Biochemist: The target is a type III secretion protein from Pseudomonas, possibly just one domain of it.

Target: MEDELEADPQRLALEQAIQVLRPLRQHRQASAERQQRQMQQTLASSRERLAETRERLGSERQAQLARREALAQQHVDRCLSLDEVELWHNQERAMLDRLAHMRQDIHRQGLAIEQQQHQLQVMQAQAKAAQRAVEKLSCLAEAINDEN

Starting binder: SEIEKFKEAFSYFKGQPFSLKNLKKLKRAIKKLSKFILKQESEGNLDALSQAFELYEKFFKLLFKWSKEYKKEKKS

Structure prediction before any mutation:
Amino acid sequence: MEDELEADPQRLALEQAIQVLRPLRQHRQASAERQQRQMQQTLASSRERLAETRERLGSERQAQLARREALAQQHVDRCLSLDEVELWHNQERAMLDRLAHMRQDIHRQGLAIEQQQHQLQVMQAQAKAAQRAVEKLSCLAEAINDEN
Amino acid sequence: SEIEKFKEAFSYFKGQPFSLKNLKKLKRAIKKLSKFILKQESEGNLDALSQAFELYEKFFKLLFKWSKEYKKEKKS
């Protein structure tokens, strides 16, 4: 009884604070690590989509090369109506617009990936800080036990 | 340099009278410019692409004008 009452009250309060704080910090660490992993998956999916869009742009360029040759064969050595001239012009312009829209989409996807990369760096720092906060409690707990 | 050749070609056509020979030459120039535009697009030369597209619109405006003149001559 006297030995129990001789225990340092400050030490007992600190041990109780560690017991309360440890699960809170462990929860924050687990949450930060989950968010980091989810962002890594999102980034991987975004990179895959960008690669697919770039492949589609390459295929469209090849299709347009073939289509432009066909249009030239239809029009250069033949007499054309005014409607045929307008159609040829509109077909050529539509092909250019499709490529421009695909380039814009690739640019927008690239910007989104840059934002995800920056956010991932922030989440990595948060997870590391949360891990260090748990480690500080473990070090403190060990220091308290070693004094006895 | 290649875009300047197309600009010179347009100035040449603009100064020429309508003729069936010149109409055919204009259509061939449009074909060549169309291929040049696709090349600039694929290489990412956006400044050259923009200039070539503006010139392309001028070529088609002239093609439309000469096509109207051809129909006028056939009608008369």

What does the site look like?

Structural biologist: It spans two helical stretches of the target, Leu57 to Val76 and Leu82 to Arg103, and the loop between them, mixing charged and hydrophobic side chains. The binder faces it with its second and third helices. All structures and binding effects here come from computation, not measurement.

Biochemist: The first trial is F53L. Binder Phe53, in helix 3, rests against target Arg93 and Leu96. Is the variant expected to keep, gain or lose binding?

Structural biologist: Likely to keep it. Leucine reaches Leu96 but not Arg93, suggesting the ring is dispensable. With no gain, the starting binder remains the parent sequence, our best so far.

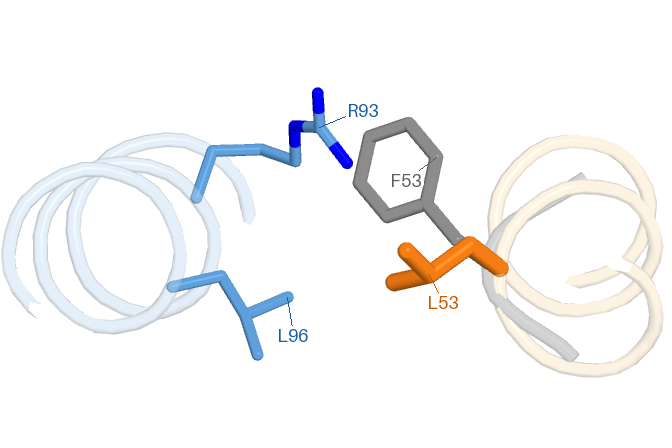
F53L beside target Arg93 and Leu96, with the old side chain gray, the new one orange and target residues blue. In every panel, a dashed line is a polar contact in that particular model; the discussion ignores those that don't recur across predictions.

Biochemist: Binder Glu41, in helix 2, forms salt bridges with target Arg61 and Arg103, a backbone hydrogen bond to Arg61, and contact with Leu99. True or false: E41Q would favor binding.

Structural biologist: False; it is predicted to disfavor binding strongly, and no reliable complex emerges. Glutamine is similar in size but neutral, so the arginines probably need the negative charge.

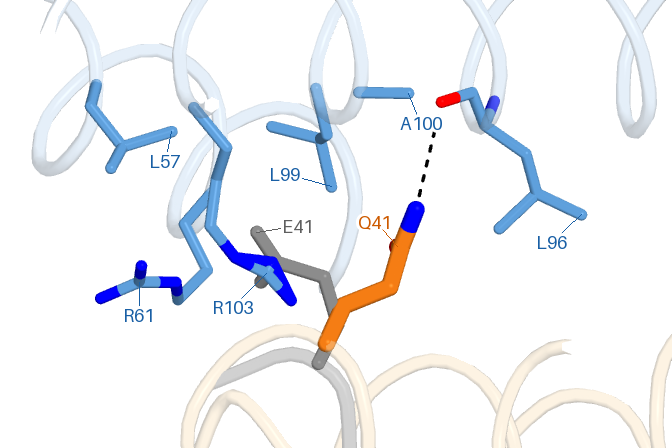
E41Q near target Arg61, Leu99 and Arg103.

Biochemist: Binder Arg28 touches target Val76 and pairs with Asp77. How does R28E fare against the parent sequence?

Structural biologist: About equally, by prediction. Glutamate keeps the Val76 contact and loses the salt bridge, while binder Lys24 shifts its packing from Asp77 to Val76. That bridge seems to contribute little.

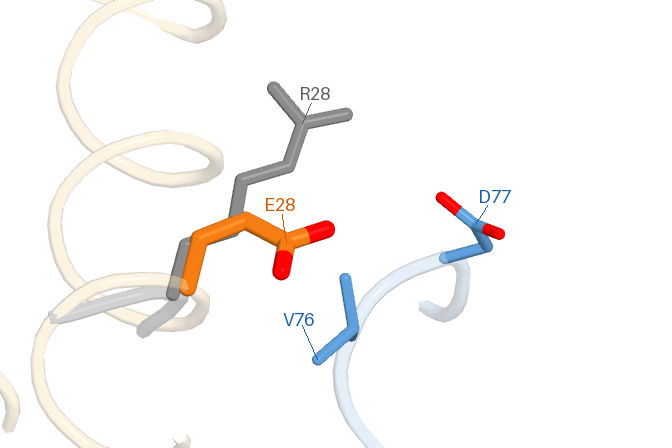
R28E beside target Val76 and Asp77.

Biochemist: Binder Ser34, in helix 2, hydrogen-bonds to target Arg68 and Glu92. Is S34N likely to be harmful?

Structural biologist: Yes, likely very harmful, with the binder no longer placed convincingly. Asparagine can also form hydrogen bonds, but may be too bulky where a small hydroxyl fits.

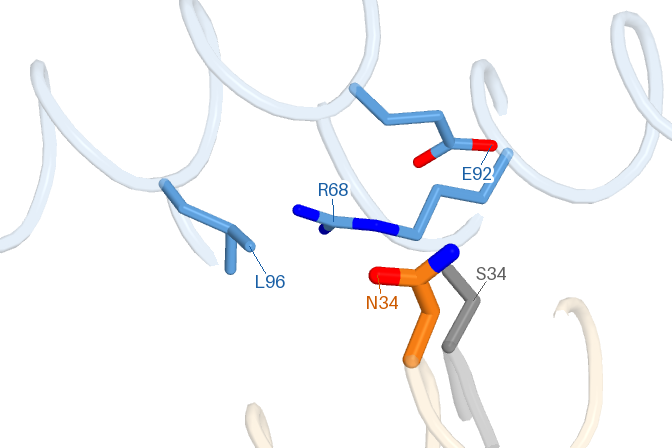
S34N near target Arg68, Glu92 and Leu96.

Biochemist: Binder Ile3 and Lys7 lie in helix 1, without lasting target contact. Any binding benefit from I3F+K7Q?

Structural biologist: Yes, a predicted benefit, and this becomes the parent sequence. Neither new residue engages the target, and binder Lys24 loses its packing against Asp77, so the contacts don't explain the gain. Neither mutation can be credited individually.

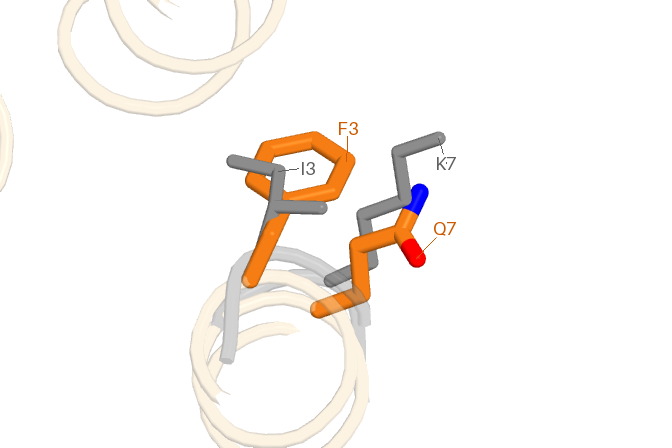
I3F+K7Q, with no target residue close enough to be drawn.

Biochemist: S34K replaces that same serine, bonded to target Arg68 and Glu92. If I order it, should I expect better or worse binding than the parent sequence?

Structural biologist: Far worse is the prediction, without a trustworthy binding arrangement. Lysine could in principle pair with Glu92, but it is long and brings positive charge near Arg68. Together with asparagine, it suggests there is little room here.

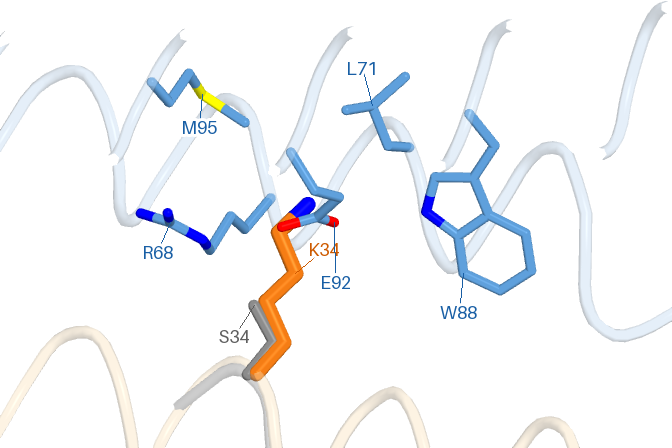
S34K laid onto the earlier design's pose, near target Arg68, Trp88 and Glu92.

Biochemist: Binder Ser42 touches target Arg61, and binder Tyr70 lies against Cys79 in the target's loop. Is S42D+Y70V expected to keep, gain or lose binding?

Structural biologist: Likely to lose a great deal. Asp42 adds a salt bridge to Arg61, while Val70 only grazes Cys79. Lost loop contact may outweigh the new bridge, but either mutation could be responsible.

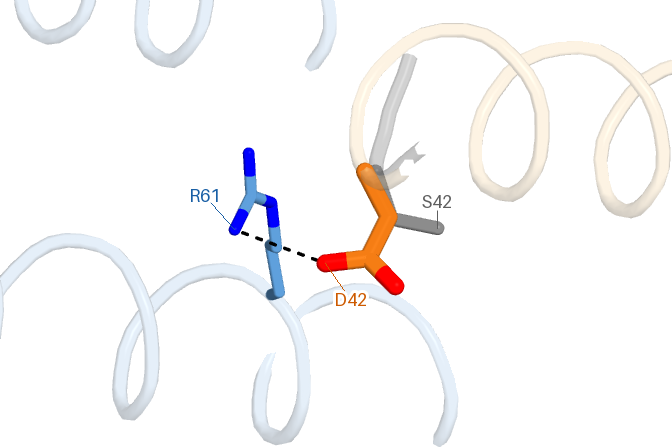
S42D beside target Arg61.

Biochemist: Back to binder Glu41, paired with target Arg61 and Arg103 and touching Leu99. True or false: E41D would favor binding.

Structural biologist: False; predicted binding falls, though less than with glutamine. Aspartate keeps the same contacts, including the salt bridges. Presumably its charge preserves the arrangement, while its shorter reach makes the geometry less favorable.

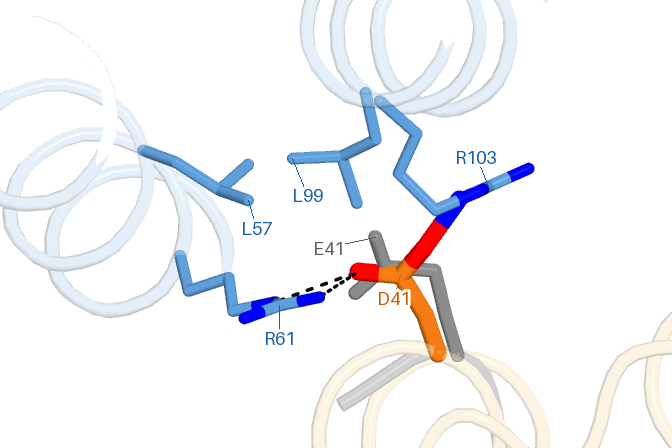
E41D near target Arg61, Leu99 and Arg103.

Biochemist: Binder Phe60, in helix 3, sits against target Trp88 and His89. How does F60L fare?

Structural biologist: Far worse in the prediction, which finds no dependable fit. Leucine is hydrophobic too, so that alone seems insufficient. These target rings may need a broad, flat partner.

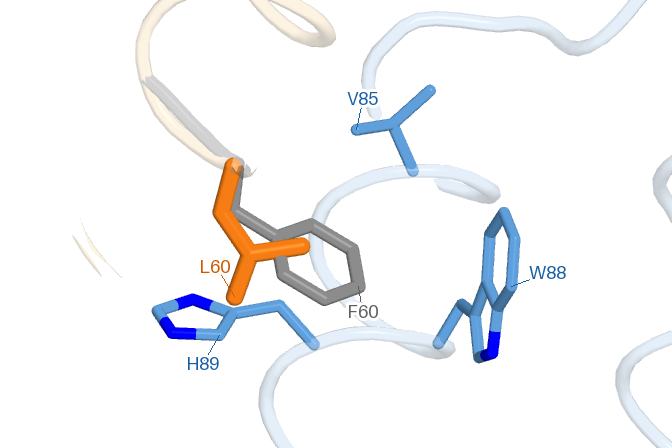
F60L laid onto the earlier design's pose, near target Val85, Trp88 and His89.

Biochemist: Binder Tyr56, a helical turn away, leans on target Glu92. Is Y56S likely to be harmful?

Structural biologist: No, likely beneficial, so it joins I3F+K7Q in the parent sequence. Serine makes no persistent target contact, but binder Phe60 now reaches Glu92, and binder Glu57 forms a salt bridge with Arg93. Removing the bulky ring may let its neighbors settle closer.

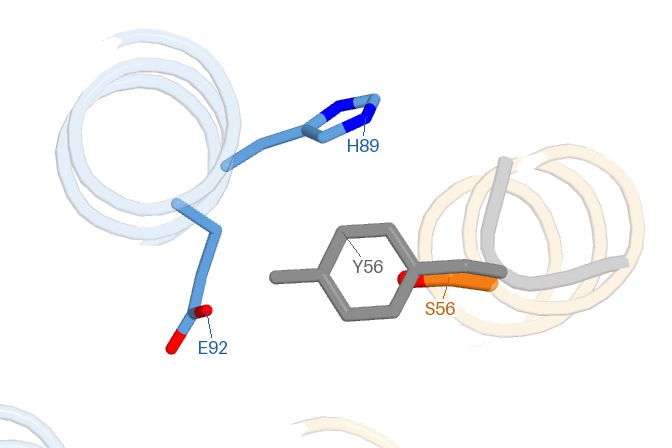
Y56S near target His89 and Glu92.

Biochemist: Besides that Arg93 bridge, binder Glu57 touches and hydrogen-bonds to target His89. Binder Leu63 contacts Val85 and Trp88. Any benefit from E57N+L63F?

Structural biologist: No predicted benefit, no harm. Asn57 holds His89 but loses Arg93, and Phe63 keeps leucine's partners. Elsewhere, binder Lys31 and Lys71 reach Trp88 and Leu82 respectively, while some contacts with Val76 and Asp77 disappear. Gains and losses may cancel, and the parent sequence stands.

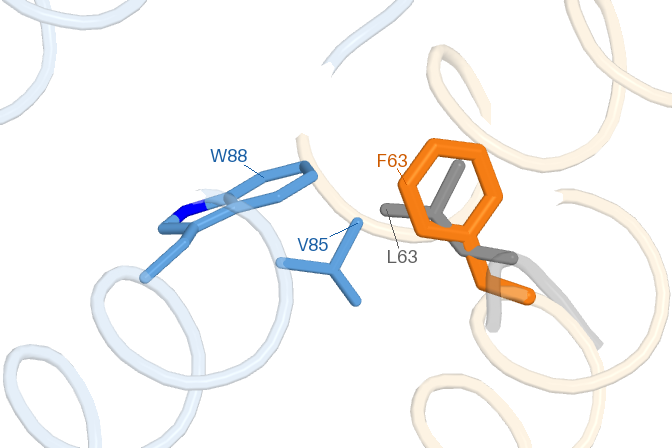
L63F beside target Val85 and Trp88.

Biochemist: Binder Phe60 now touches target Trp88, His89 and Glu92. I'm considering ordering F60H. Would it bind better or worse?

Structural biologist: Worse; predicted binding drops sharply. Of those partners, histidine retains only His89, and a new contact between binder Leu38 and target Gln64 doesn't compensate. The smaller, more polar ring probably cannot cover Trp88.

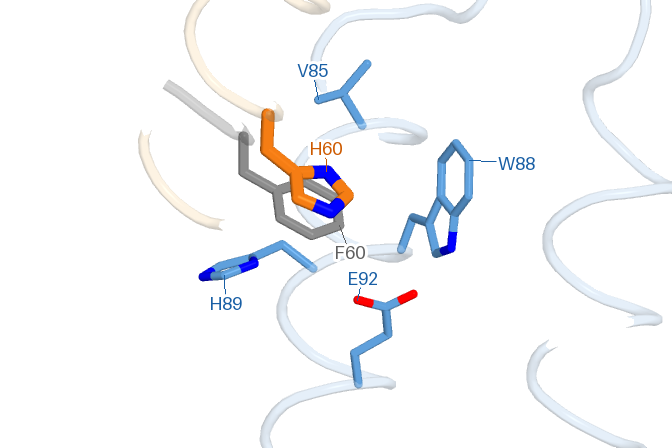
F60H near target Trp88, His89 and Glu92.

Biochemist: E41Y+L63W replaces the binder glutamate between target Arg61 and Arg103, and the leucine against Val85 and Trp88. Do you expect it to keep, gain or lose binding?

Structural biologist: Likely to lose heavily, with no credible complex. Removing the charge at 41 could suffice, judging by glutamine, so this says little about tryptophan at 63.

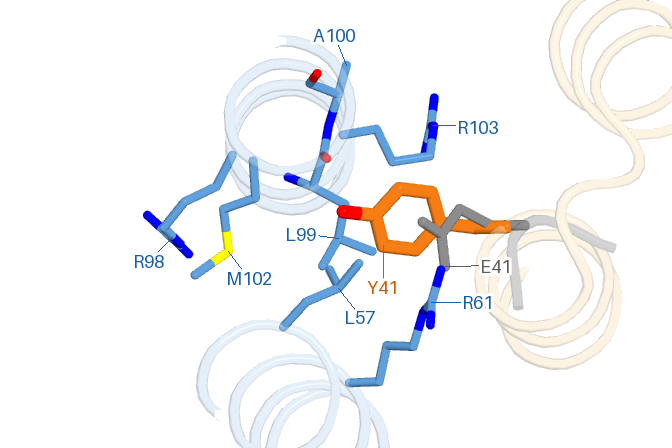
E41Y laid onto the earlier design's pose, near target Arg61, Leu99 and Arg103.

Biochemist: Binder Lys24 touches target Val76 and pairs with Asp77; binder Lys35 touches Leu65 and pairs with Glu69. True or false: K24V+K35R would favor binding.

Structural biologist: False; predicted binding is about unchanged. Val24 loses the salt bridge and just brushes Val76, while Arg35 keeps Glu69 but loses Leu65. Again, pairing with Asp77 looks optional.

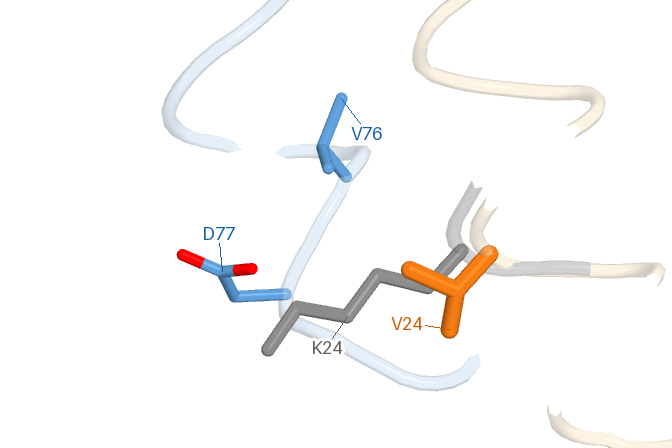
K24V beside target Val76 and Asp77.

Biochemist: And how does F60Y fare, replacing the binder ring that contacts target Trp88, His89 and Glu92?

Structural biologist: About equally, as modelled, so phenylalanine stays. Tyrosine loses Glu92 but holds Trp88 and His89. Set beside leucine and histidine, this suggests a six-membered aromatic ring is what counts.

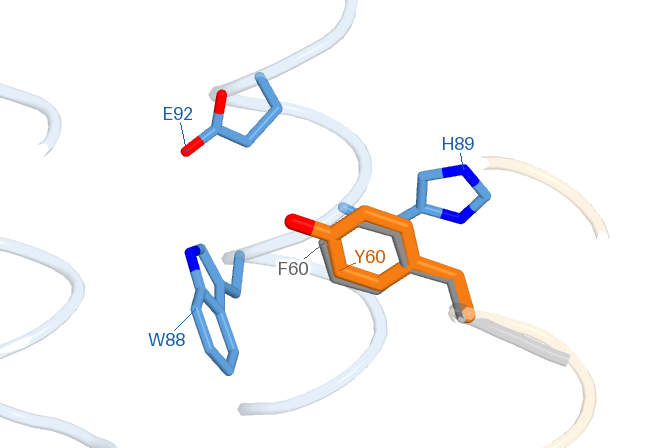
F60Y near target Trp88, His89 and Glu92.

Biochemist: Binder Leu46, early in helix 3, makes only glancing contact with target Arg103. Is L46E likely to be harmful?

Structural biologist: No, likely neutral. Glutamate forms no stable contact, even with an arginine nearby. The position is probably too peripheral to matter much.

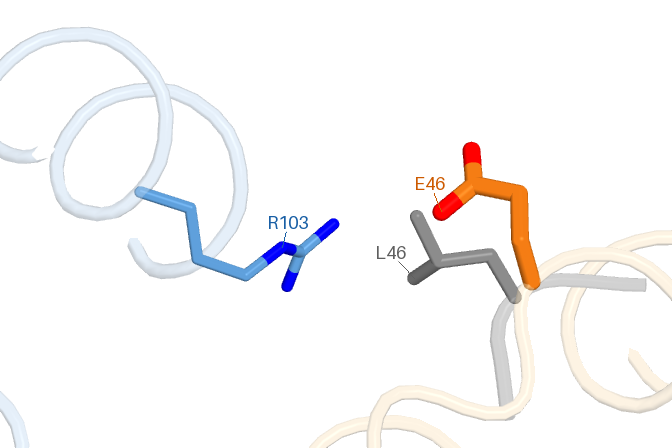
L46E near target Arg103.

Biochemist: Binder Lys35 lies against target Leu65 and forms a salt bridge with Glu69. Any benefit from K35L?

Structural biologist: Yes, a predicted benefit, and it is carried into the parent sequence. Leucine rests against Glu69, whose bridges to binder positions 31 and 35 both vanish. Meanwhile, binder Ser34 gains a backbone hydrogen bond with Arg68, and Leu38 adds contacts with Gln64 and Arg68. A snugger fit of helix 2 may outweigh the lost charge pairs.

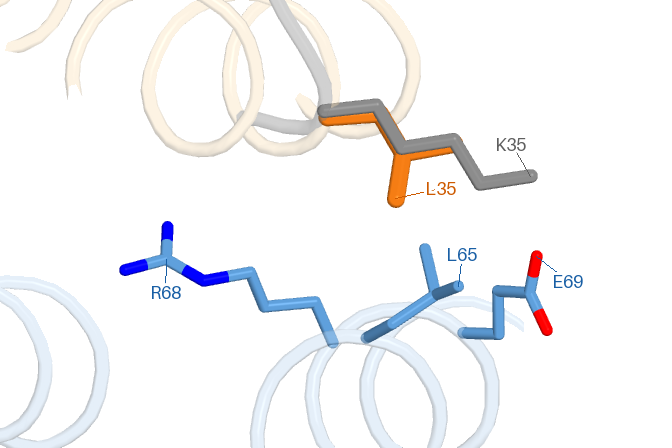
K35L near target Leu65, Arg68 and Glu69.

Biochemist: Binder Phe64, in helix 3, contacts target Leu82, Val85 and Glu86. If I order F64K, should I expect better or worse binding?

Structural biologist: Neither; it is predicted to be about the same. Lysine keeps those contacts, adds a salt bridge with Glu86 and hydrogen-bonds to His89. Its long chain and polar interactions seem to replace the ring without surpassing it, so the mutation is not retained.

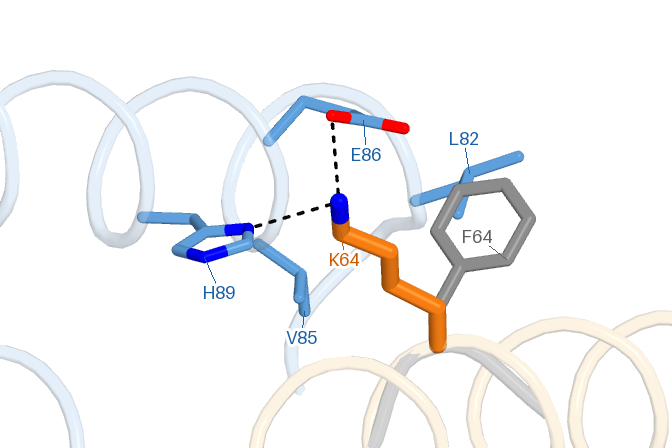
F64K near target Leu82, Val85, Glu86 and His89.

Biochemist: Which design comes out best overall?

Structural biologist: The one carrying I3F+K7Q+K35L+Y56S. It is predicted to bind far better than the starting binder, with a confidently modelled interface.

Final binder: SEFEKFQEAFSYFKGQPFSLKNLKKLKRAIKKLSLFILKQESEGNLDALSQAFELSEKFFKLLFKWSKEYKKEKKS

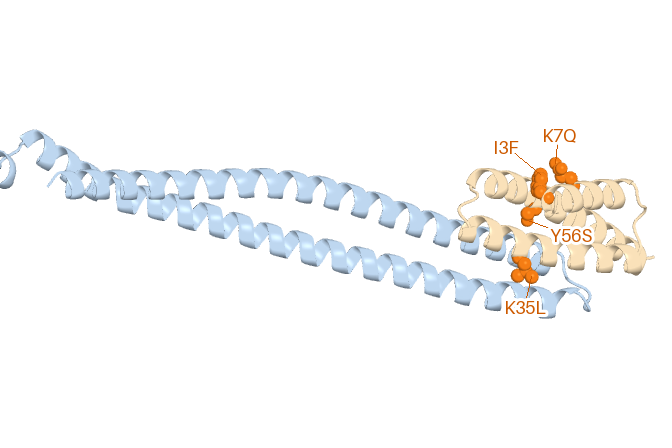
The final complex, with the target pale blue, the binder pale orange and side chains that differ from the start as orange spheres.

Biochemist: So what does this target want from a binder?

Structural biologist: The predictions favor three anchors on the binder. Position 41 prefers glutamate, with the charge and reach to engage target Arg61 and Arg103. Position 34 prefers a small serine, bonded to Arg68 and Glu92. Position 60 needs phenylalanine or tyrosine against Trp88 and His89.

Around them, the predictions favor leucine at 35 and a small residue at 56, both apparently helping their neighbors fit. Binder Lys27 bonds to the target backbone at His75 and Arg78, while Ile30, Ile37 and Leu38 supply hydrophobic contact, though no trial tests these. Binder positions 24, 28, 46, 53 and 64 tolerate the replacements tried.

Avoid neutralizing or shortening Glu41, enlarging Ser34, putting leucine or histidine at 60, or combining S42D with Y70V. Nor should salt bridges be pursued for their own sake: away from Glu41, adding or removing one is a poor guide to predicted binding.